Designing a minibinder against a phage PNKP phosphatase domain protein

Our target is the polynucleotide kinase PNKP phosphatase domain-containing protein from Drexlerviridae.

Here is the target sequence: MIYVFDIDGTIANNEHRSHLLPSSDLHLTSSWKDYNKACSGDSPIIPMIKMMNALAESSQVYIMTSRSDEVEWRTLEWLQDNDVEYDSIYMRSRHDNRKDYKIKEEWLNEISGGYKGNVVIFEDNPKVIKHLRSRGYTVMAVCEYEELPKDCESHGE

And here is the 68-residue minibinder we start from: NARRRDIDRILALIREYGARYGSDDDNMSPEFKSLLDQAKEELHLGDYSEAEMDRILARMRAAVERGR

Every structure and binding outcome I describe comes from computation, and none has been measured in an experiment.

Let's begin with L43Q+S49D+E50Q. The thing to know about this variant is that it leaves the predicted interaction with the target about where it was. In the binder's second helix, L43 rests against target W73, and glutamine gives up that contact, while binder L11 picks up one with target L76, perhaps in compensation. Positions 49 and 50 have no steady partner on the target before or after. The starting design remains the current lead.

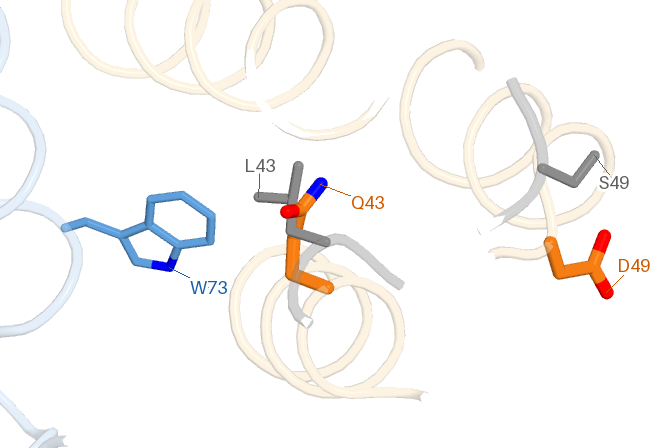
L43Q and S49D are shown with target W73, with old side chains in gray, new ones in orange and target residues in blue. Here and below, any dashes link polar atoms that lie close in one sampled model; the text follows the consensus of the predictions, so the two can differ.

Next is R15F, in the first helix. Predicted affinity goes down sharply. The arginine lies against target E77 and forms salt bridges with both E77 and D81. With phenylalanine there is no reliable bound structure to inspect, but a neutral ring seems a poor partner for two carboxylates.

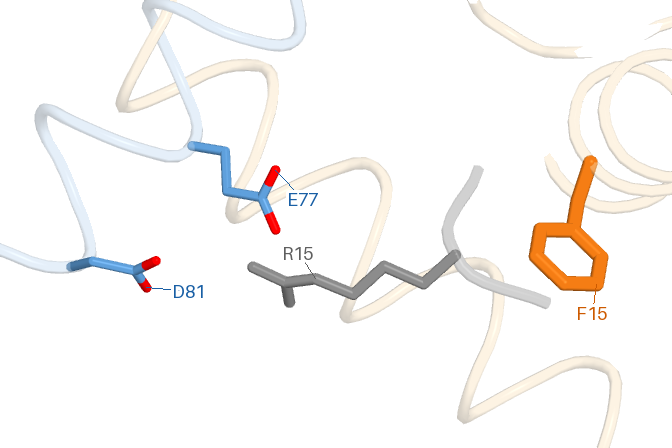
R15F is laid onto the earlier design's pose, beside target E77 and D81.

Now take R4Y+D25F+D26Q. The modelled affinity it confers trails that of the current lead by a long way. Binder R4 pairs with target E85, and D25, in a binder loop, with target R74, while D26 has no steady contact. The variant removes the charges behind both salt bridges and cannot be placed with confidence, so we cannot single out one replacement.

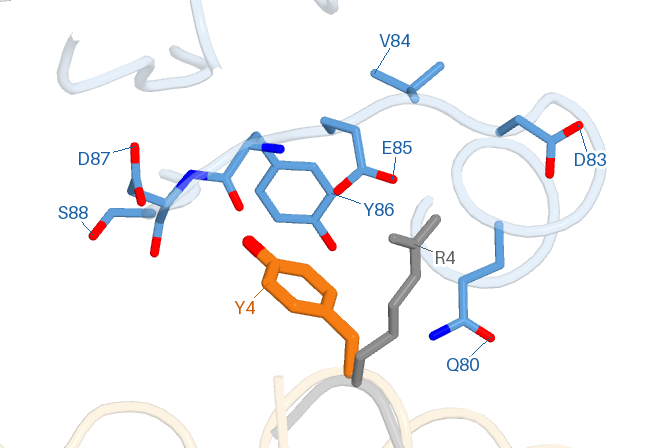
R4Y is laid onto the earlier design's pose, near target Q80 and D83 through S88.

What about R4F alone? It strengthens the predicted interaction. The salt bridge to target E85 goes, and the phenylalanine settles against target Y86. My reading is that covering this tyrosine is worth more than a charge pair near the end of a helix. We carry R4F forward.

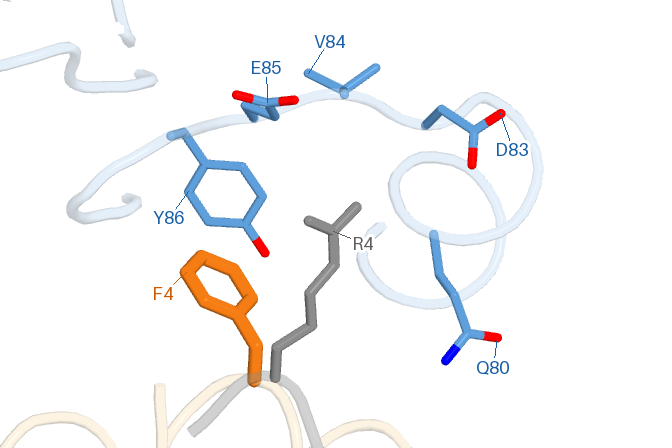
R4F is shown with target Q80 and D83 through Y86.

On that background comes L57I, in the third helix. Predicted affinity goes up substantially. Neither leucine nor isoleucine makes steady contact with the target, so the contacts do not explain the gain. An effect on how the binder's own helices fit together is possible, but that is a guess. The current lead now carries R4F+L57I.

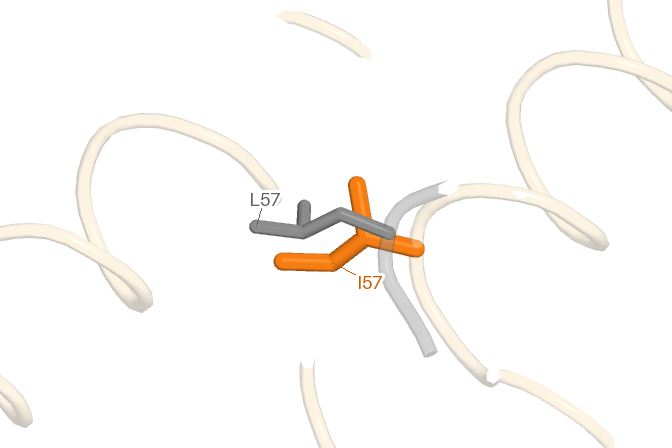
L57I is shown with no target residue close enough to draw.

We return to the first helix with R15H. Its computed affinity falls far short of the current lead's. Here arginine bridges to target E77 and D81 and hydrogen bonds to Q80. Histidine, shorter and mostly uncharged, manages only a hydrogen bond to E77. Binder I7 gains a contact with target Q80, but binder L11, K40 and H44 each lose some packing. Reach and positive charge both appear to matter.

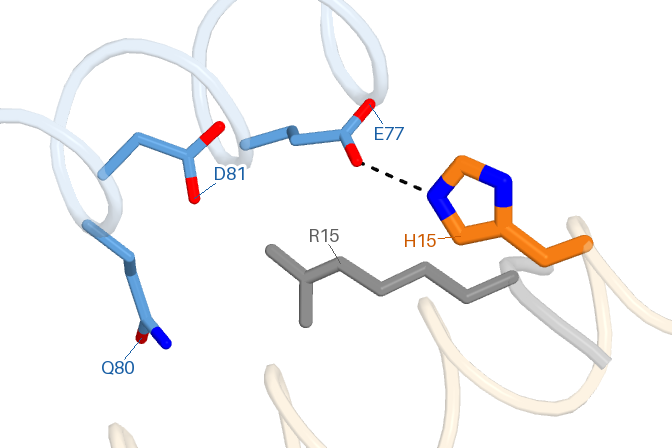
R15H is shown with target E77, Q80 and D81.

The thing to know about F4H+M28W+K40Q is that it is predicted to strengthen binding. H4 stays against target Y86 and adds a hydrogen bond to the backbone of target D87. In the second helix, K40 has a salt bridge to target D69, but sits near the like charge of target R94. Neutral glutamine instead hydrogen bonds to the target's R94, E72 and D69 backbone, and lies against E72 and W73. Loop position 28 makes no steady contact either way. Elsewhere, binder D26 gains a salt bridge to target K37, and binder D37 loses one to R94. We cannot divide up the credit, and all three replacements join the current lead.

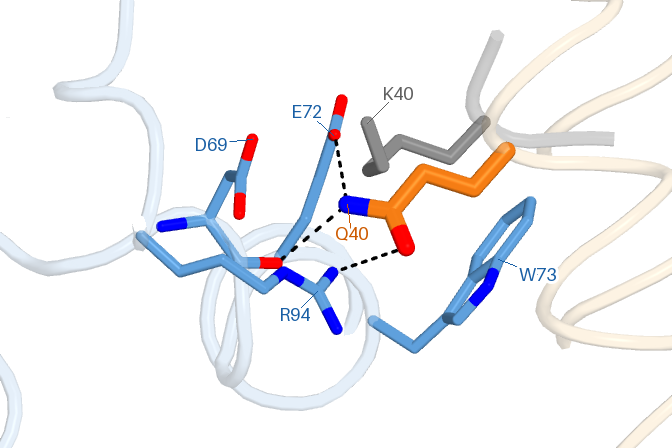
K40Q is shown with target D69, E72, W73 and R94.

For I7T+I14F+L43E, predicted affinity drops steeply. In the current lead, I7 touches target L76, while I14 and L43 sit against target W73. The variant yields no trustworthy complex. Bringing a polar group, a bulkier ring and a charge to this hydrophobic patch all at once plausibly spoils the fit.

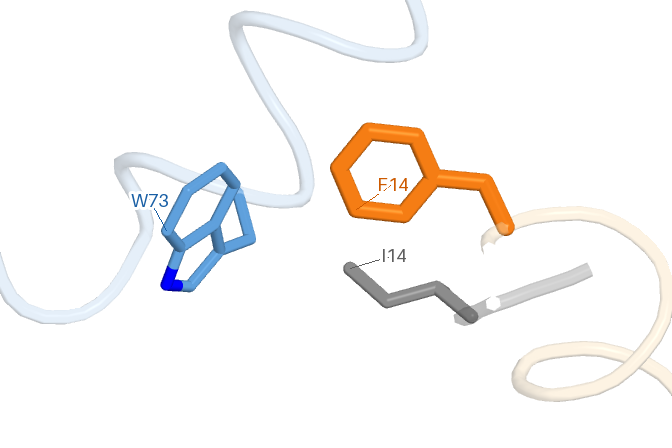
I14F is laid onto the earlier design's pose, beside target W73.

The affinity expected from I10L+I14P+L43Y trails that of the current lead by a wide margin. All three original side chains touch target W73. Afterward P14 still does, L10 lets go, and Y43 moves to target L76. The whole binder shifts, making new loop contacts with target K37 and W73, but losing H4's hold on target Y86 and D87 and the backbone hydrogen bond from binder L36 to W73. Proline tends to disrupt helices, so it is a suspect, though it is not tested alone.

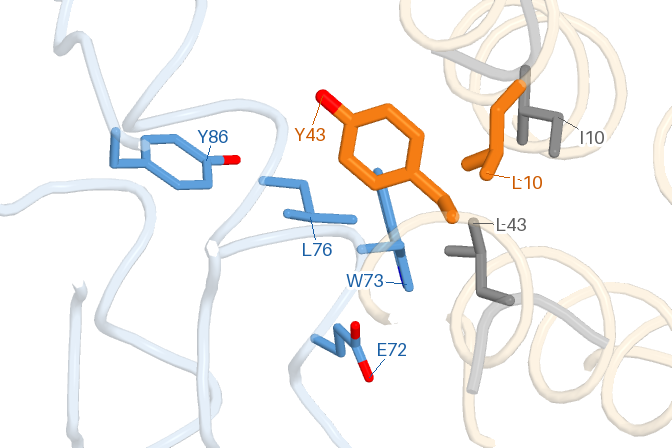
L43Y and I10L are shown with target E72, W73, L76 and Y86.

Then comes D8Q, in the first helix, which leaves the modelled interaction essentially alone. Aspartate hydrogen bonds to target Q80, whereas glutamine only grazes it, and binder R15 loses its bond to Q80 as well. Those bonds seem to contribute little. The current lead keeps D8.

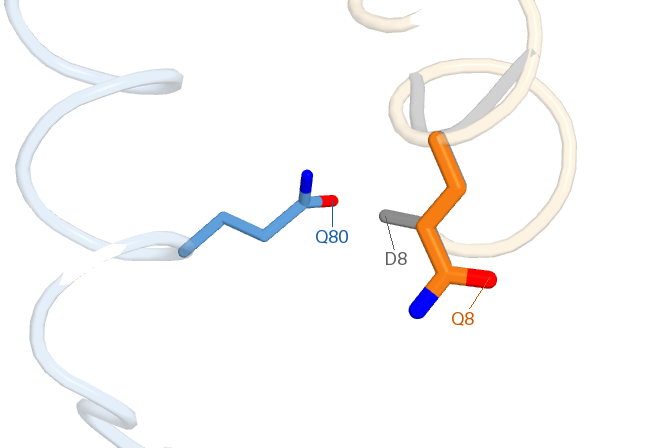
D8Q is shown with target Q80.

Predicted affinity for the R15K variant stays about the same. Lysine keeps the salt bridge to target D81 and the hydrogen bond to target Q80, and leans on E77 without bridging to it. Set beside phenylalanine and histidine, this suggests that the acidic patch wants a long, positive side chain, and either will serve. We continue with R15.

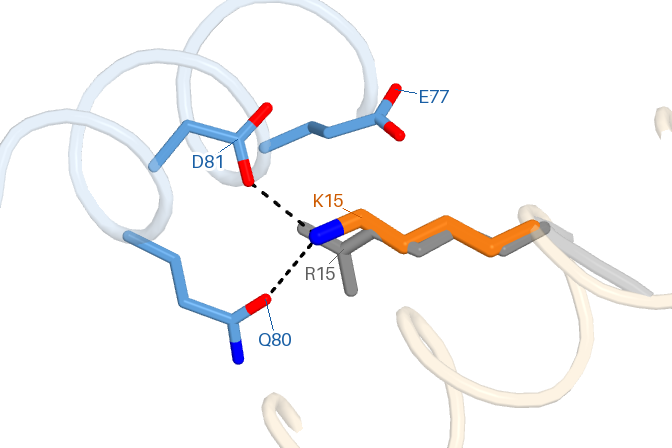
R15K is shown with target E77, Q80 and D81.

The computed affinity conferred by H4R+I14H+A39L roughly equals that of the current lead. Arginine now lies against target Y86, and bonds to its backbone in place of D87's. H14 keeps the contact with target W73 and adds a hydrogen bond to target E77, and L39 touches W73 as alanine does. The same aromatic residues stay covered, which may explain the tie, though gains and losses could also cancel. None of these is carried forward.

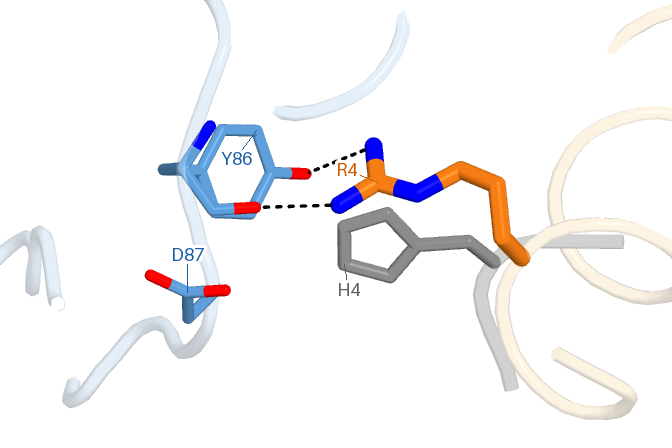
H4R is shown with target Y86 and D87.

The thing to know about Q40E is that it weakens the predicted interaction. Glutamate gains a salt bridge to target R94, but gives up glutamine's hydrogen bonds to target D69 and E72 and puts a negative charge beside both. Recall that lysine here faces a like charge in R94. In this mixed neighborhood, either charge appears to meet some repulsion.

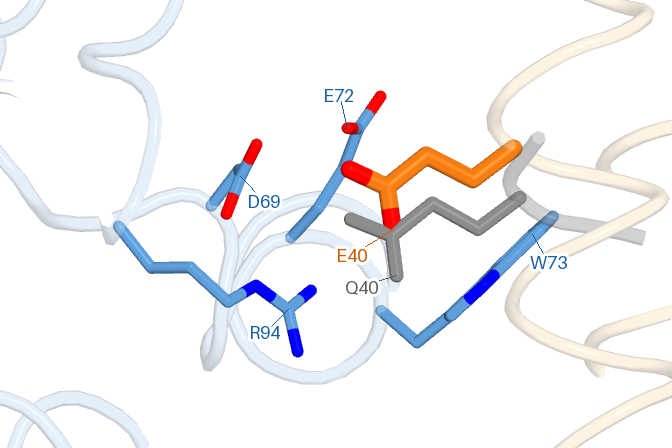
Q40E is shown with target D69, E72, W73 and R94.

With I7V+W28M+I57P, predicted affinity goes down a great deal. Valine keeps position 7's contact with target L76, and positions 28 and 57 still have no steady target partner. Yet binder H4 loses its bond to target D87, and binder D26 its bridge to target K37. Proline may distort the third helix and disturb the interface from a distance, although the other replacements could contribute.

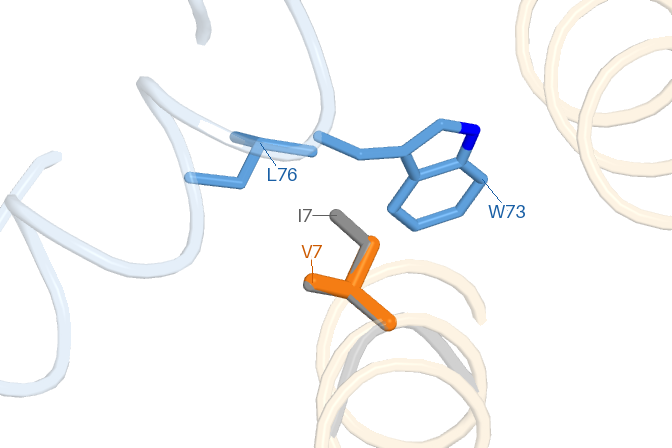
I7V is shown with target W73 and L76.

Consider R9I+L43Q+I57K. Its expected affinity lies far below that of the current lead. Of the original residues, only L43 steadily touches the target, at W73, and the variant has no dependable binding arrangement. L43Q is tolerated in our first variant, so suspicion leans toward R9I or I57K, perhaps acting through the binder's fold, though the backgrounds differ.

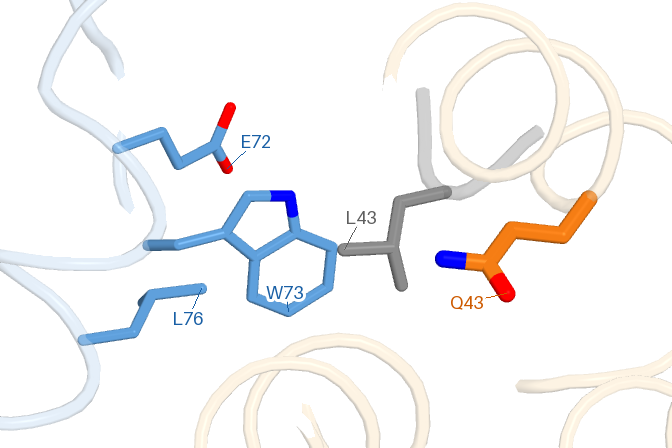
L43Q is laid onto the earlier design's pose, near target E72, W73 and L76.

Now D8H, which leaves predicted binding much as it is. Histidine keeps the hydrogen bond to target Q80 and also rests against that residue, while binder R15 loses its own bond to it. As with glutamine, position 8 looks permissive, and the current lead is unchanged.

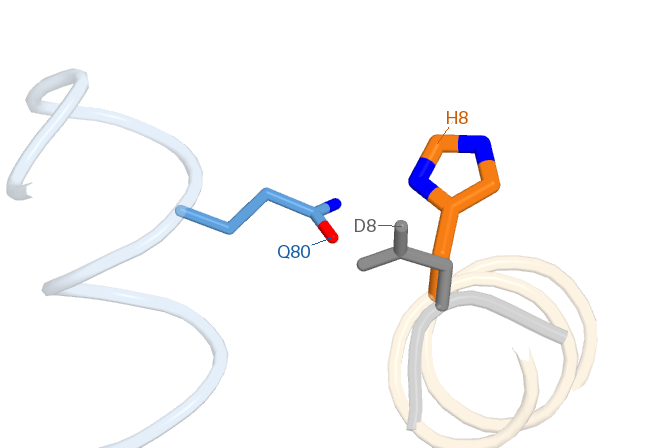
D8H is shown with target Q80.

Predicted affinity for the Q40F variant goes down. The ring fits against target E72, W73 and L76, but cannot make glutamine's hydrogen bonds. Binder I10, L36 and A39 also lose contacts with W73. The binder loop finds new polar contacts with target K37, W73 and R74, apparently too little to make up the difference, so Q40 stays.

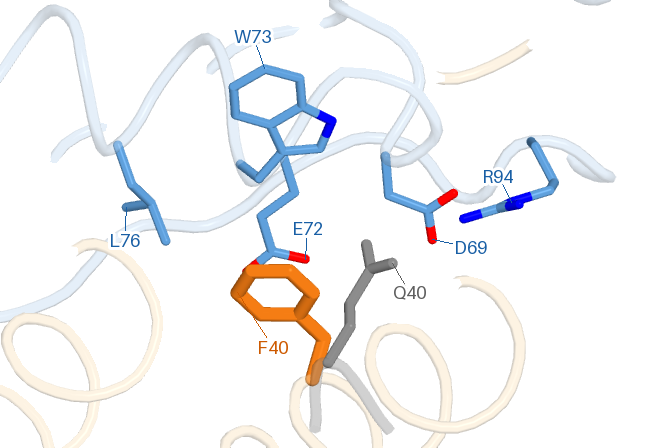
Q40F is shown with target D69, E72, W73, L76 and R94.

The best design overall is therefore the start plus R4H+M28W+K40Q+L57I. It is predicted to bind far better than the start, and its interface is modelled with confidence.

Here is its sequence: NARHRDIDRILALIREYGARYGSDDDNWSPEFKSLLDQAQEELHLGDYSEAEMDRIIARMRAAVERGR

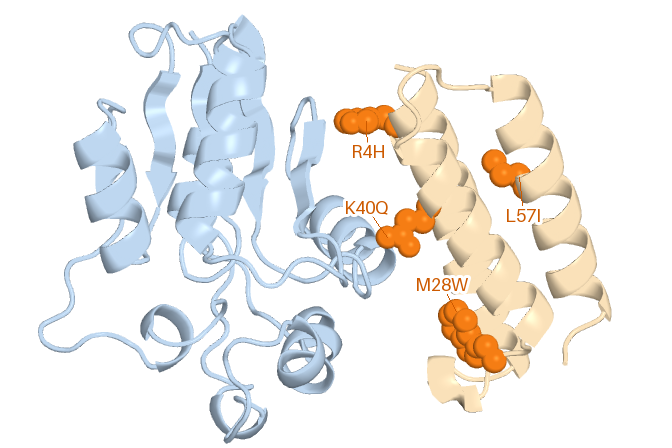
The whole final complex has the target in pale blue, the binder in pale orange and the side chains that differ from the start as orange spheres.

So what does this target want from a binder? The predictions favor a hydrophobic cradle for target W73, built from binder I10, I14, L36, A39 and L43, with I7 and L11 covering target L76. Around it, they favor a side chain at binder position 4 that can lie against target Y86, a long positive one at 15 for target E77 and D81, and a neutral hydrogen bonder, glutamine, at 40 among target D69, E72 and R94. The best design also pairs its acidic loop residues D25 and D26 with the target's K37 and R74 patch, and its H44 with target E72. Binder position 8 is flexible, and isoleucine is preferred to leucine at 57 despite making no steady target contact.

The predictions argue against rings at binder position 15 and against glutamate or phenylalanine at 40. With less certainty, since these come in combinations, they also disfavor prolines in the helices and replacing I14 and L43 together.